Client: The target is a GCN5-related N-acetyltransferase (PatB, malY) from Nitrososphaerota: MKIKQISFLDKDFSNIRDIRKIVFADEMGIPEHELFDKFDQESDHFIFVEQNNVIGSVRIRQVEDCIKLERMAIYEEFRWKNFGYDAISQIINYYKNKSFTKIILDSIYDIRNFYKKCGFVEVGKIFDRVNLPHIRMELSF

The starting nanobody is: QLQLVESGGGLVQAGGSMRLSCAASRNIIYWSMGWHRQAPGKQRELVAKISNDDTTYADSVKGRFTISRDNTKNTVYLQMNSLKVEDTAVYYCAAVFNMIDFGYWGQGTQVTVSS

In silico complex, binder last:
């Protein structure tokens, strides 16, 4: 599995729109107006590719001297194969030499142990977003 | 932390039926649930999975096995009919969170099909 960076204006960004609709809206019941925002135009985007299949995506947004990992999703048929861990590992390696101090994210609380396995630590208190409990997590470079 | 406990395994004669249950320690509404099996000396393989109302089956069990879930009881079932000796394996319940490649496994239950 390999990550591939694509821009918001790339024709392949339609893959990211499809992934977010299927995973966040259809599967998780997140309202469609929550899936996209103005930060999509100014963020880095990655698709995850396995044997010529686009299997997932993530958005990376610069916030001051940090990067924020957002919109992480993998298609259901590819979730039993450790591809999520592999994708995060490649993202960490891509950014560790780019003068950022840390990666931050807001994890759905039920999956925080996924990000702990990737080297993230919990910060602060549980909060609600899109009717699901979340927690901030960080990984320092 | 989601704990999964399988039950219902045991010894059955070929042609017989058996129902496996997997009790989850909490709500499974945002989880895709599945059954995998591992025969001696073989790799673990997917048998059946259920995501919301969509089901998927391995070709070797299609028409014989049925996966179902009861979200009010946090339980997933595998109804196994027309059992064959080659169905002998340890059967594992698995849960994968909808959205990401992250989940939990049960400890497994032995199914032995005798000729």
């Amino acid at each position: 599995m390999k990550i591939k960076q694509i821009s918001f204006l790339d024709k392949d960004f339609s893959n990211i729109r499809d992934i977010r609709k299927i995973v966040f809206a259809d599967e998780m019941g997140i309202p469609e107006h929550e899936l996209f925002d103005k930060f999509d135009q100014e963020s880095d985007h990655f698709i995850f590719v396995e044997q010529n299949n686009v299997i997932g995506s993530v958005r990376i947004r610069q916030v001051e001297d940090c990067i924020k990992l957002e919109r992480m999703a993998i298609y259901e048929e590819f979730r039993w194969k450790n591809f999520g861990y592999d994708a995060i590992s490649q993202i960490i390696n891509y950014y560790k030499n780019k003068s950022f101090t840390k990666i931050i994210l807001d994890s759905i609380y039920d999956i925080r142990n996924f990000y702990k396995k990737c080297g993230f630590v919990e910060v602060g208190k549980i909060f609600d977003r899109v009717n699901l409990p979340h927690i901030r997590m960080e990984l320092s470079f | 932390q989601l704990q999964l406990v399988e039950s219902g395994g045991g010894l059955v004669q070929a042609g017989g039926s058996m129902r496996l249950s997997c009790a989850a320690s909490r709500n499974i509404i945002y989880w895709s649930m599945g059954w995998h099996r591992q025969a001696p000396g073989k790799q673990r393989e997917l048998v059946a999975k259920i995501s919301n109302d969509d089901t998927t089956y391995a070709d070797s069990v299609k028409g014989r096995f049925t996966i179902s879930r009861d979200n009010t009881k946090n339980t997933v079932y595998l109804q196994m009919n027309s059992l064959k000796v080659e169905d002998t394996a340890v059967y594992y319940c698995a849960a994968v969170f909808n959205m990401i490649d992250f989940g939990y496994w049960g400890q497994g239950t032995q199914v032995t099909v005798s000729s």

Consultant: Every structure and outcome we discuss is computed, so my verdicts rest on predictions rather than measured affinities.

Client: Numbering each chain sequentially, the first step changes binder tyrosine 30 to phenylalanine in CDR1, against target Met28 and Leu132. What happens to predicted affinity?

Consultant: It holds steady. Phenylalanine keeps both contacts, suggesting the hydroxyl adds little. The start remains the working design.

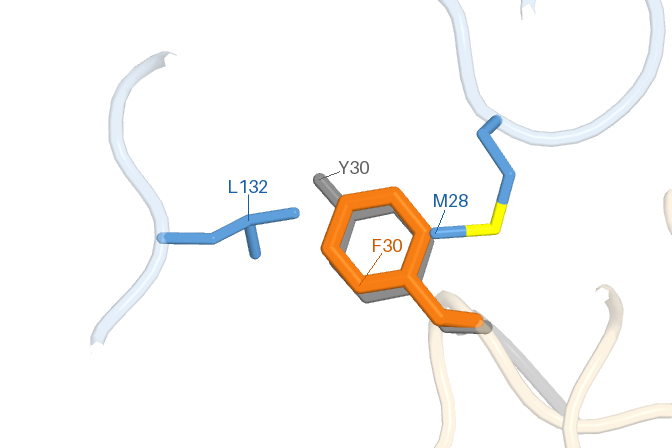
Tyrosine 30 to phenylalanine, with the old side chain gray, the new one orange, and target Met28 and Leu132 blue. Here and below, any dashes link polar atoms that lie close in one sampled model; the discussion ignores those that don't recur across predictions.

Client: Next come arginine 26 to asparagine in CDR1, with phenylalanine 97 to leucine and phenylalanine 102 to methionine in CDR3. Arg26 pairs with target Asp110, while the rings cover a patch around target Ile111. How does recognition change?

Consultant: Predicted recognition worsens, and no reliable pose emerges. Losing a salt bridge and two rings could each hurt.

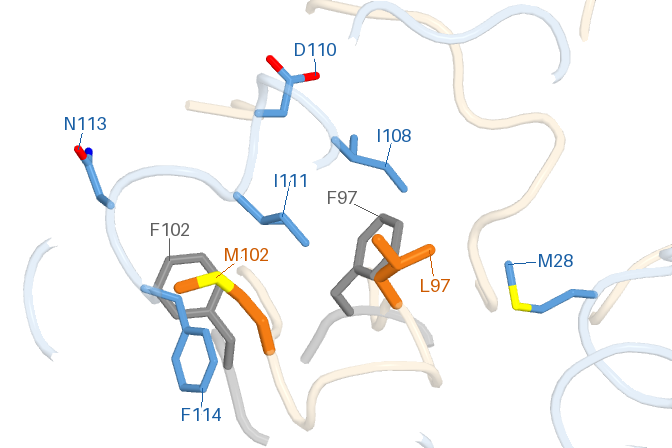
Phenylalanine 97 to leucine and phenylalanine 102 to methionine, near target Met28, Ile111 and Phe114.

Client: How does phenylalanine 97 to glutamine look alone? The ring rests on target Met28, Ile108 and Ile111.

Consultant: Poor; modelled binding deteriorates. The pose is uncertain, but a polar amide probably suits this greasy patch badly. Phe97 stays.

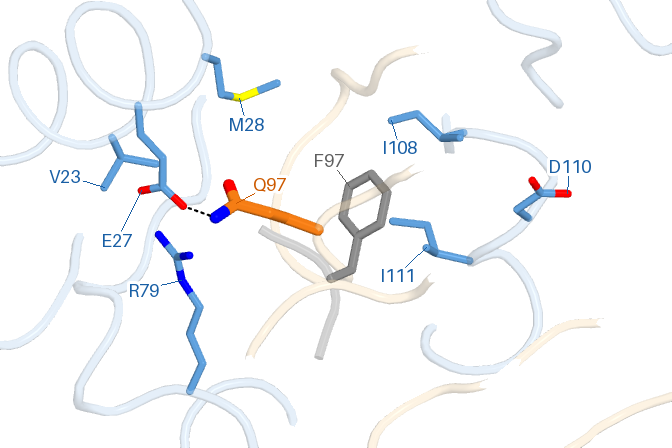
Phenylalanine 97 to glutamine, near target Met28, Ile108 and Ile111.

Client: Take serine 51 to lysine in CDR2, with alanine 94 to tyrosine and asparagine 98 to histidine in CDR3. Ser51 grazes target Glu76, while Ala94 and Asn98 meet target Trp80 and Met28 respectively. Would this mature affinity?

Consultant: Yes, predicted affinity matures, and this becomes the working design. Lys51 forms salt bridges with target Glu27 and Glu76, Tyr94 lies against Trp80, and His98 reaches Glu27 and Met28. Charge pairing or extra buried surface may help, but this step cannot separate them.

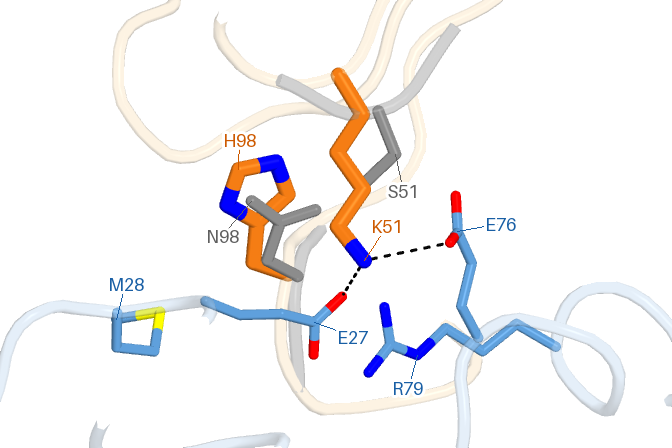
Asparagine 98 to histidine and serine 51 to lysine, near target Glu27, Met28 and Glu76.

Client: Summarise the consequence of serine 32 to alanine in CDR1. The serine only brushes target Glu76.

Consultant: Reduced predicted binding, with no dependable pose, so we keep serine. That faint contact hardly explains the loss, though the hydroxyl might support the loop.

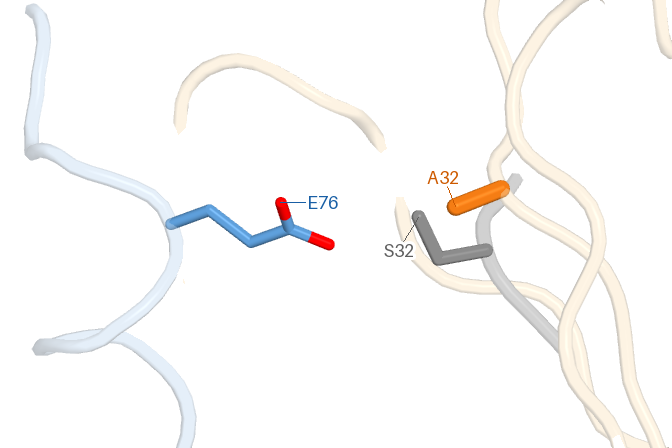
Serine 32 to alanine, near target Glu76.

Client: Is the interaction likely to be reinforced by returning histidine 98 to asparagine? Histidine leans on target Glu27 and Met28.

Consultant: No, it is predicted to stay as is. Asn98 makes only glancing contacts, while binder Asn52 gains a hydrogen bond to the Glu27 backbone. Histidine therefore probably contributes little to the earlier gain. The working design is unchanged.

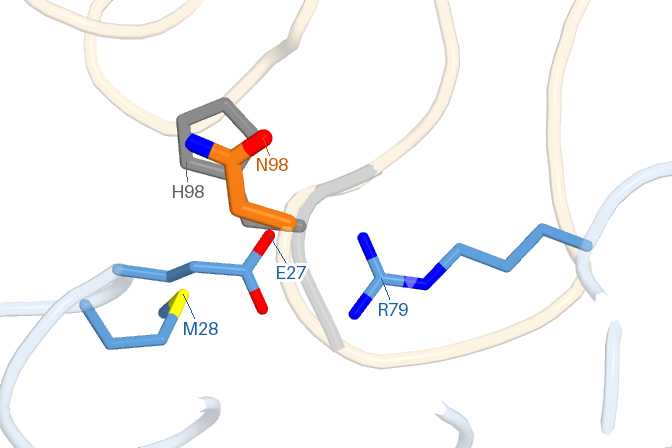
Histidine 98 to asparagine, near target Glu27, Met28 and Arg79.

Client: Describe the affinity change from lysine 51 to leucine, aspartate 54 to arginine and histidine 98 to asparagine. Lys51 bridges target Glu27 and Glu76, Asp54 in CDR2 has no stable partner, and His98 meets target Glu27 and Met28.

Consultant: Predicted affinity rises, and all three carry forward. Leu51 lies against both glutamates, so those salt bridges appear dispensable. Asn98 and binder Met99 contact target Met28, and binder Asn52 bonds to the Glu27 backbone. Arg54 finds no lasting partner, though its charge may suit this acidic region. No single substitution can take the credit.

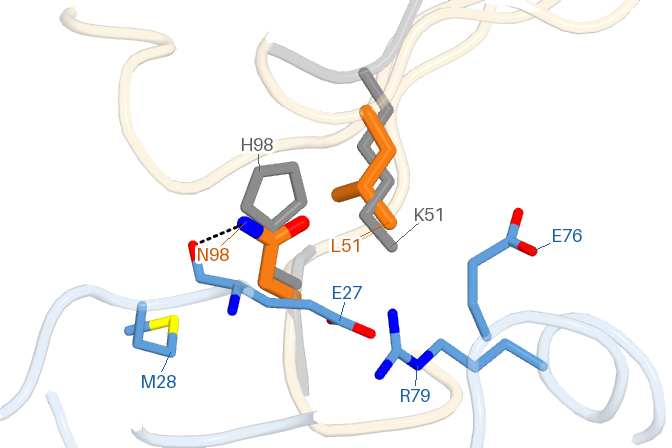
Lysine 51 to leucine and histidine 98 to asparagine, near target Glu27, Met28 and Glu76.

Client: How does serine 32 to threonine alter recognition? The serine now has no consistent target contact.

Consultant: Computed recognition improves, and Thr32 joins the working design. It only skims target Glu76 and Arg79. Since alanine fares worse than serine, keeping the hydroxyl while adding a methyl may steady the loop.

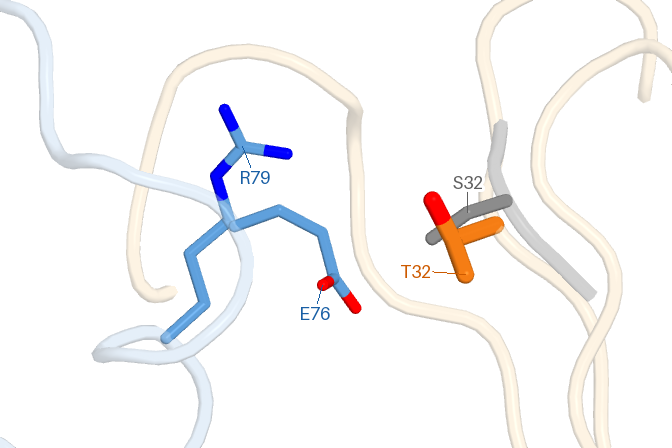
Serine 32 to threonine, near target Glu76 and Arg79.

Client: How do asparagine 98 to glutamine, methionine 99 to leucine and phenylalanine 102 to serine look? In CDR3, Asn98 touches target Met28, Met99 nestles against target Val23, Phe24 and Ile108, and Phe102 covers target Ile111, Asn113 and Phe114.

Consultant: Very poor; predicted binding deteriorates sharply, and the binder cannot be placed reliably. Disturbing two hydrophobic contacts together is a plausible cause.

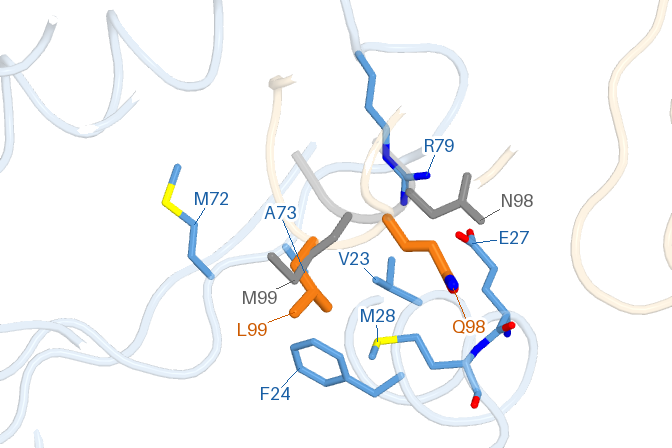
Methionine 99 to leucine and asparagine 98 to glutamine, near target Val23, Phe24 and Met28.

Client: Would tyrosine 94 to alanine, phenylalanine 102 to glycine and glycine 103 to serine mature affinity? Tyr94 presses on target Trp80, Gly103 grazes it, and Phe102 covers the target's Phe114 patch.

Consultant: No, they severely erode predicted affinity. There is no trustworthy pose, but removing two rings probably strips away much of CDR3's packing.

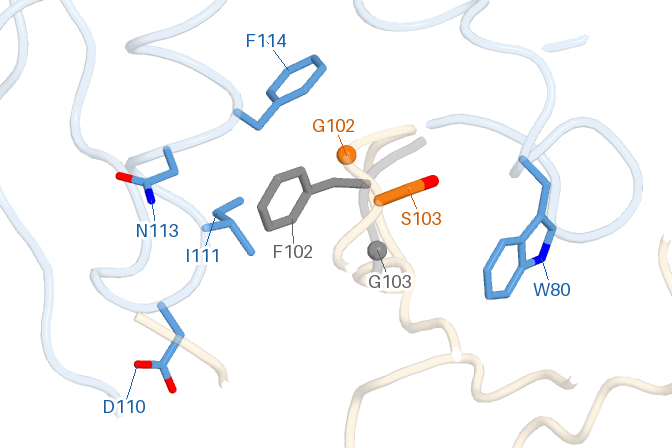
Phenylalanine 102 to glycine and glycine 103 to serine, near target Trp80, Ile111 and Phe114.

Client: Summarise tyrosine 30 to phenylalanine, lysine 49 to threonine and glycine 103 to phenylalanine. Tyr30 meets target Met28 and Leu132, Lys49 in CDR2 pairs with target Glu76, and Gly103 borders target Trp80.

Consultant: Greatly reduced predicted binding, without a settled pose. Phe30 is neutral in the starting design, so suspicion falls on the lost salt bridge or the bulky ring at 103.

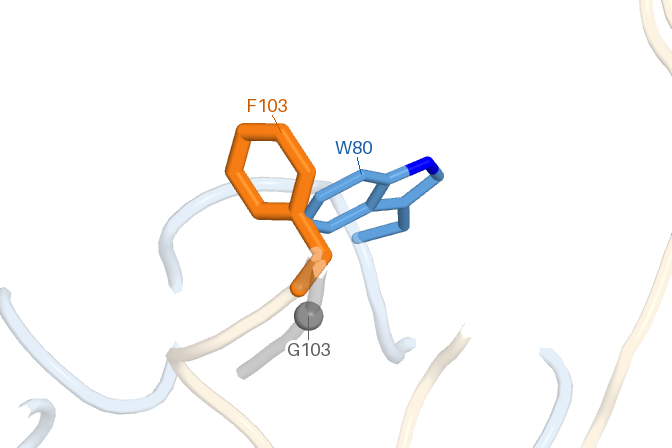
Glycine 103 to phenylalanine, overlaid on the earlier design's pose beside target Trp80.

Client: Might arginine 26 to lysine, methionine 99 to tryptophan and tyrosine 104 to leucine reinforce the interaction? Arg26 pairs with target Asp110 near the like-charged Arg112, Met99 sits against target Val23, Phe24 and Ile108, and Tyr104 brushes target Trp80 and Asn113.

Consultant: No, they are expected to undermine it badly. The pose is unresolved; tryptophan may be too large for methionine's niche, though the other substitutions could contribute. The working design stands.

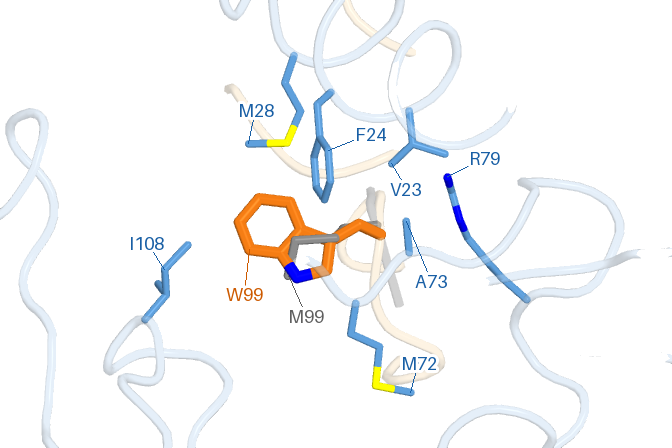
Methionine 99 to tryptophan, near target Val23, Phe24 and Ile108.

Client: What happens to affinity with glycine 103 to glutamine alone? Glycine scarcely reaches target Trp80.

Consultant: Predicted affinity rises, and we keep Gln103. It packs against Trp80, while binder Lys49 loses its packing with target Glu76 but retains the salt bridge. A flexible side chain may cover the indole where a rigid ring might not fit.

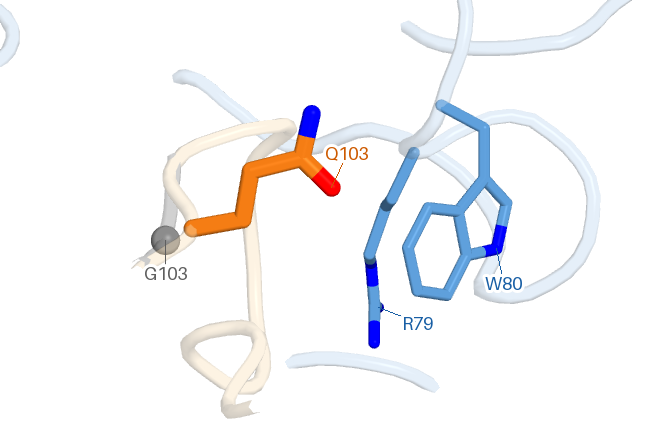
Glycine 103 to glutamine, near target Arg79 and Trp80.

Client: How do tyrosine 30 to histidine, asparagine 52 to aspartate and phenylalanine 102 to leucine alter recognition? Their respective target partners are Met28 and Leu132, the Glu27 backbone, and the Phe114 patch.

Consultant: Modelled recognition worsens greatly, leaving no credible pose. Aspartate may be repelled by Glu27, and the smaller side chains may cover their patches less well.

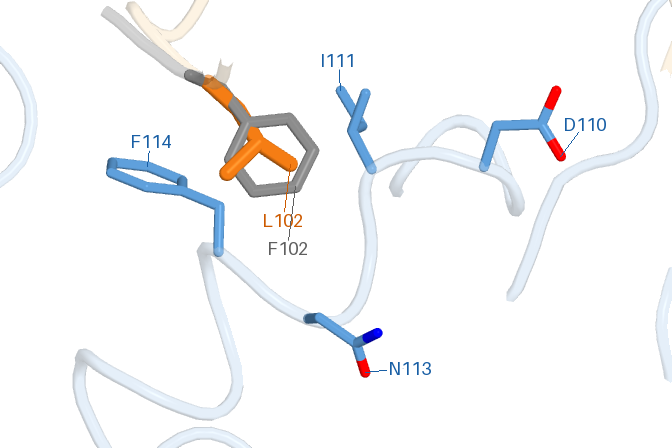
Phenylalanine 102 to leucine, near target Ile111, Asn113 and Phe114.

Client: How do tryptophan 31 to tyrosine, threonine 55 to proline and tyrosine 94 to alanine look? Trp31 in CDR1 skims target Asp110, Thr55 in CDR2 has no regular partner, and Tyr94 rests on target Trp80.

Consultant: Poor; predicted binding deteriorates. Tyr31, Pro55 and Ala94 keep much the same contact pattern. Elsewhere, binder Thr32 and Lys49 gain packing with target Glu76, and Phe97 with target Asp110, but Phe102 loses target Ile111. Thinner coverage of Trp80 or a shifted fit could be responsible.

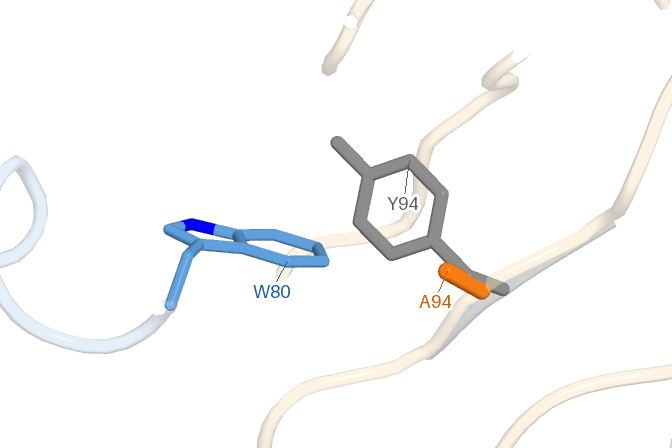
Tyrosine 94 to alanine, beside target Trp80.

Client: Would tyrosine 30 to arginine, asparagine 52 to glutamine and valine 96 to tyrosine mature affinity? Tyr30 meets target Met28 and Leu132, Asn52 bonds to target Glu27, and Val96 in CDR3 sits against target Arg79 and Trp80.

Consultant: No, predicted affinity erodes steeply. Without a reliable pose, I can only suggest crowding at 96, a lost hydrogen bond, or a charge misplaced on a hydrophobic patch.

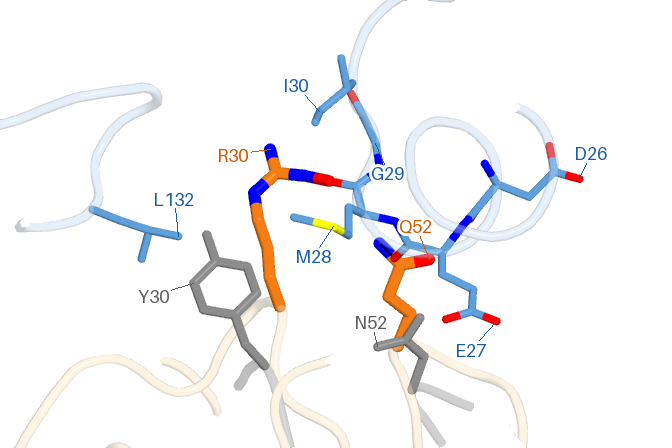
Tyrosine 30 to arginine and asparagine 52 to glutamine, near target Glu27, Met28 and Leu132.

Client: Which design comes out best overall?

Consultant: The working design with Thr32, Leu51, Arg54, Tyr94 and Gln103, predicted to bind far better than the start, with moderate confidence in its interface: QLQLVESGGGLVQAGGSMRLSCAASRNIIYWTMGWHRQAPGKQRELVAKILNDRTTYADSVKGRFTISRDNTKNTVYLQMNSLKVEDTAVYYCYAVFNMIDFQYWGQGTQVTVSS

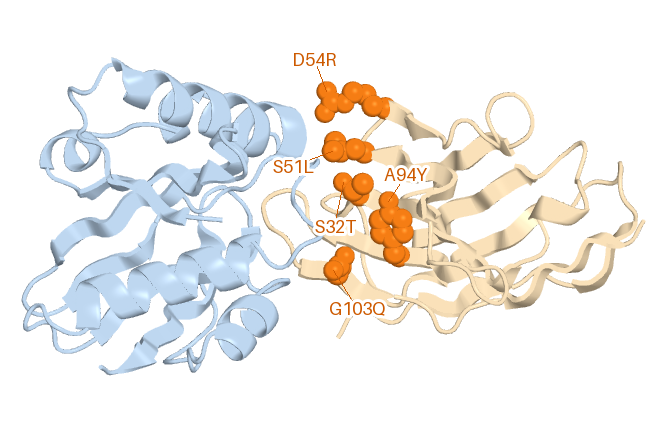
The final complex, with the target pale blue, the binder pale orange, and side chains differing from the start as orange spheres.

Client: What does this target want from a binder?

Consultant: The predictions favor a hydrophobic CDR3 core: Phe97, Met99, Ile100 and Phe102 over target Val23, Phe24, Met28, Ile108, Ile111 and Phe114. Binder Tyr94, Val96, Gln103 and framework Trp105 surround target Trp80. Met99 also makes a backbone hydrogen bond with target Ile74, and binder Asp101 bonds to the target backbone from Asn82 to Gly84.

Around that core, they favor positive charges at 26 and 49 facing target Asp110 and Glu76, tyrosine or phenylalanine at 30, threonine at 32, leucine at 51 together with arginine at 54, and asparagine at 52.

They argue against glutamine at 97 and alanine at 32. Losing the ring at 102, replacing Met99, or adding large rings at 96 or 103 also looks risky, although that evidence comes only from combined substitutions.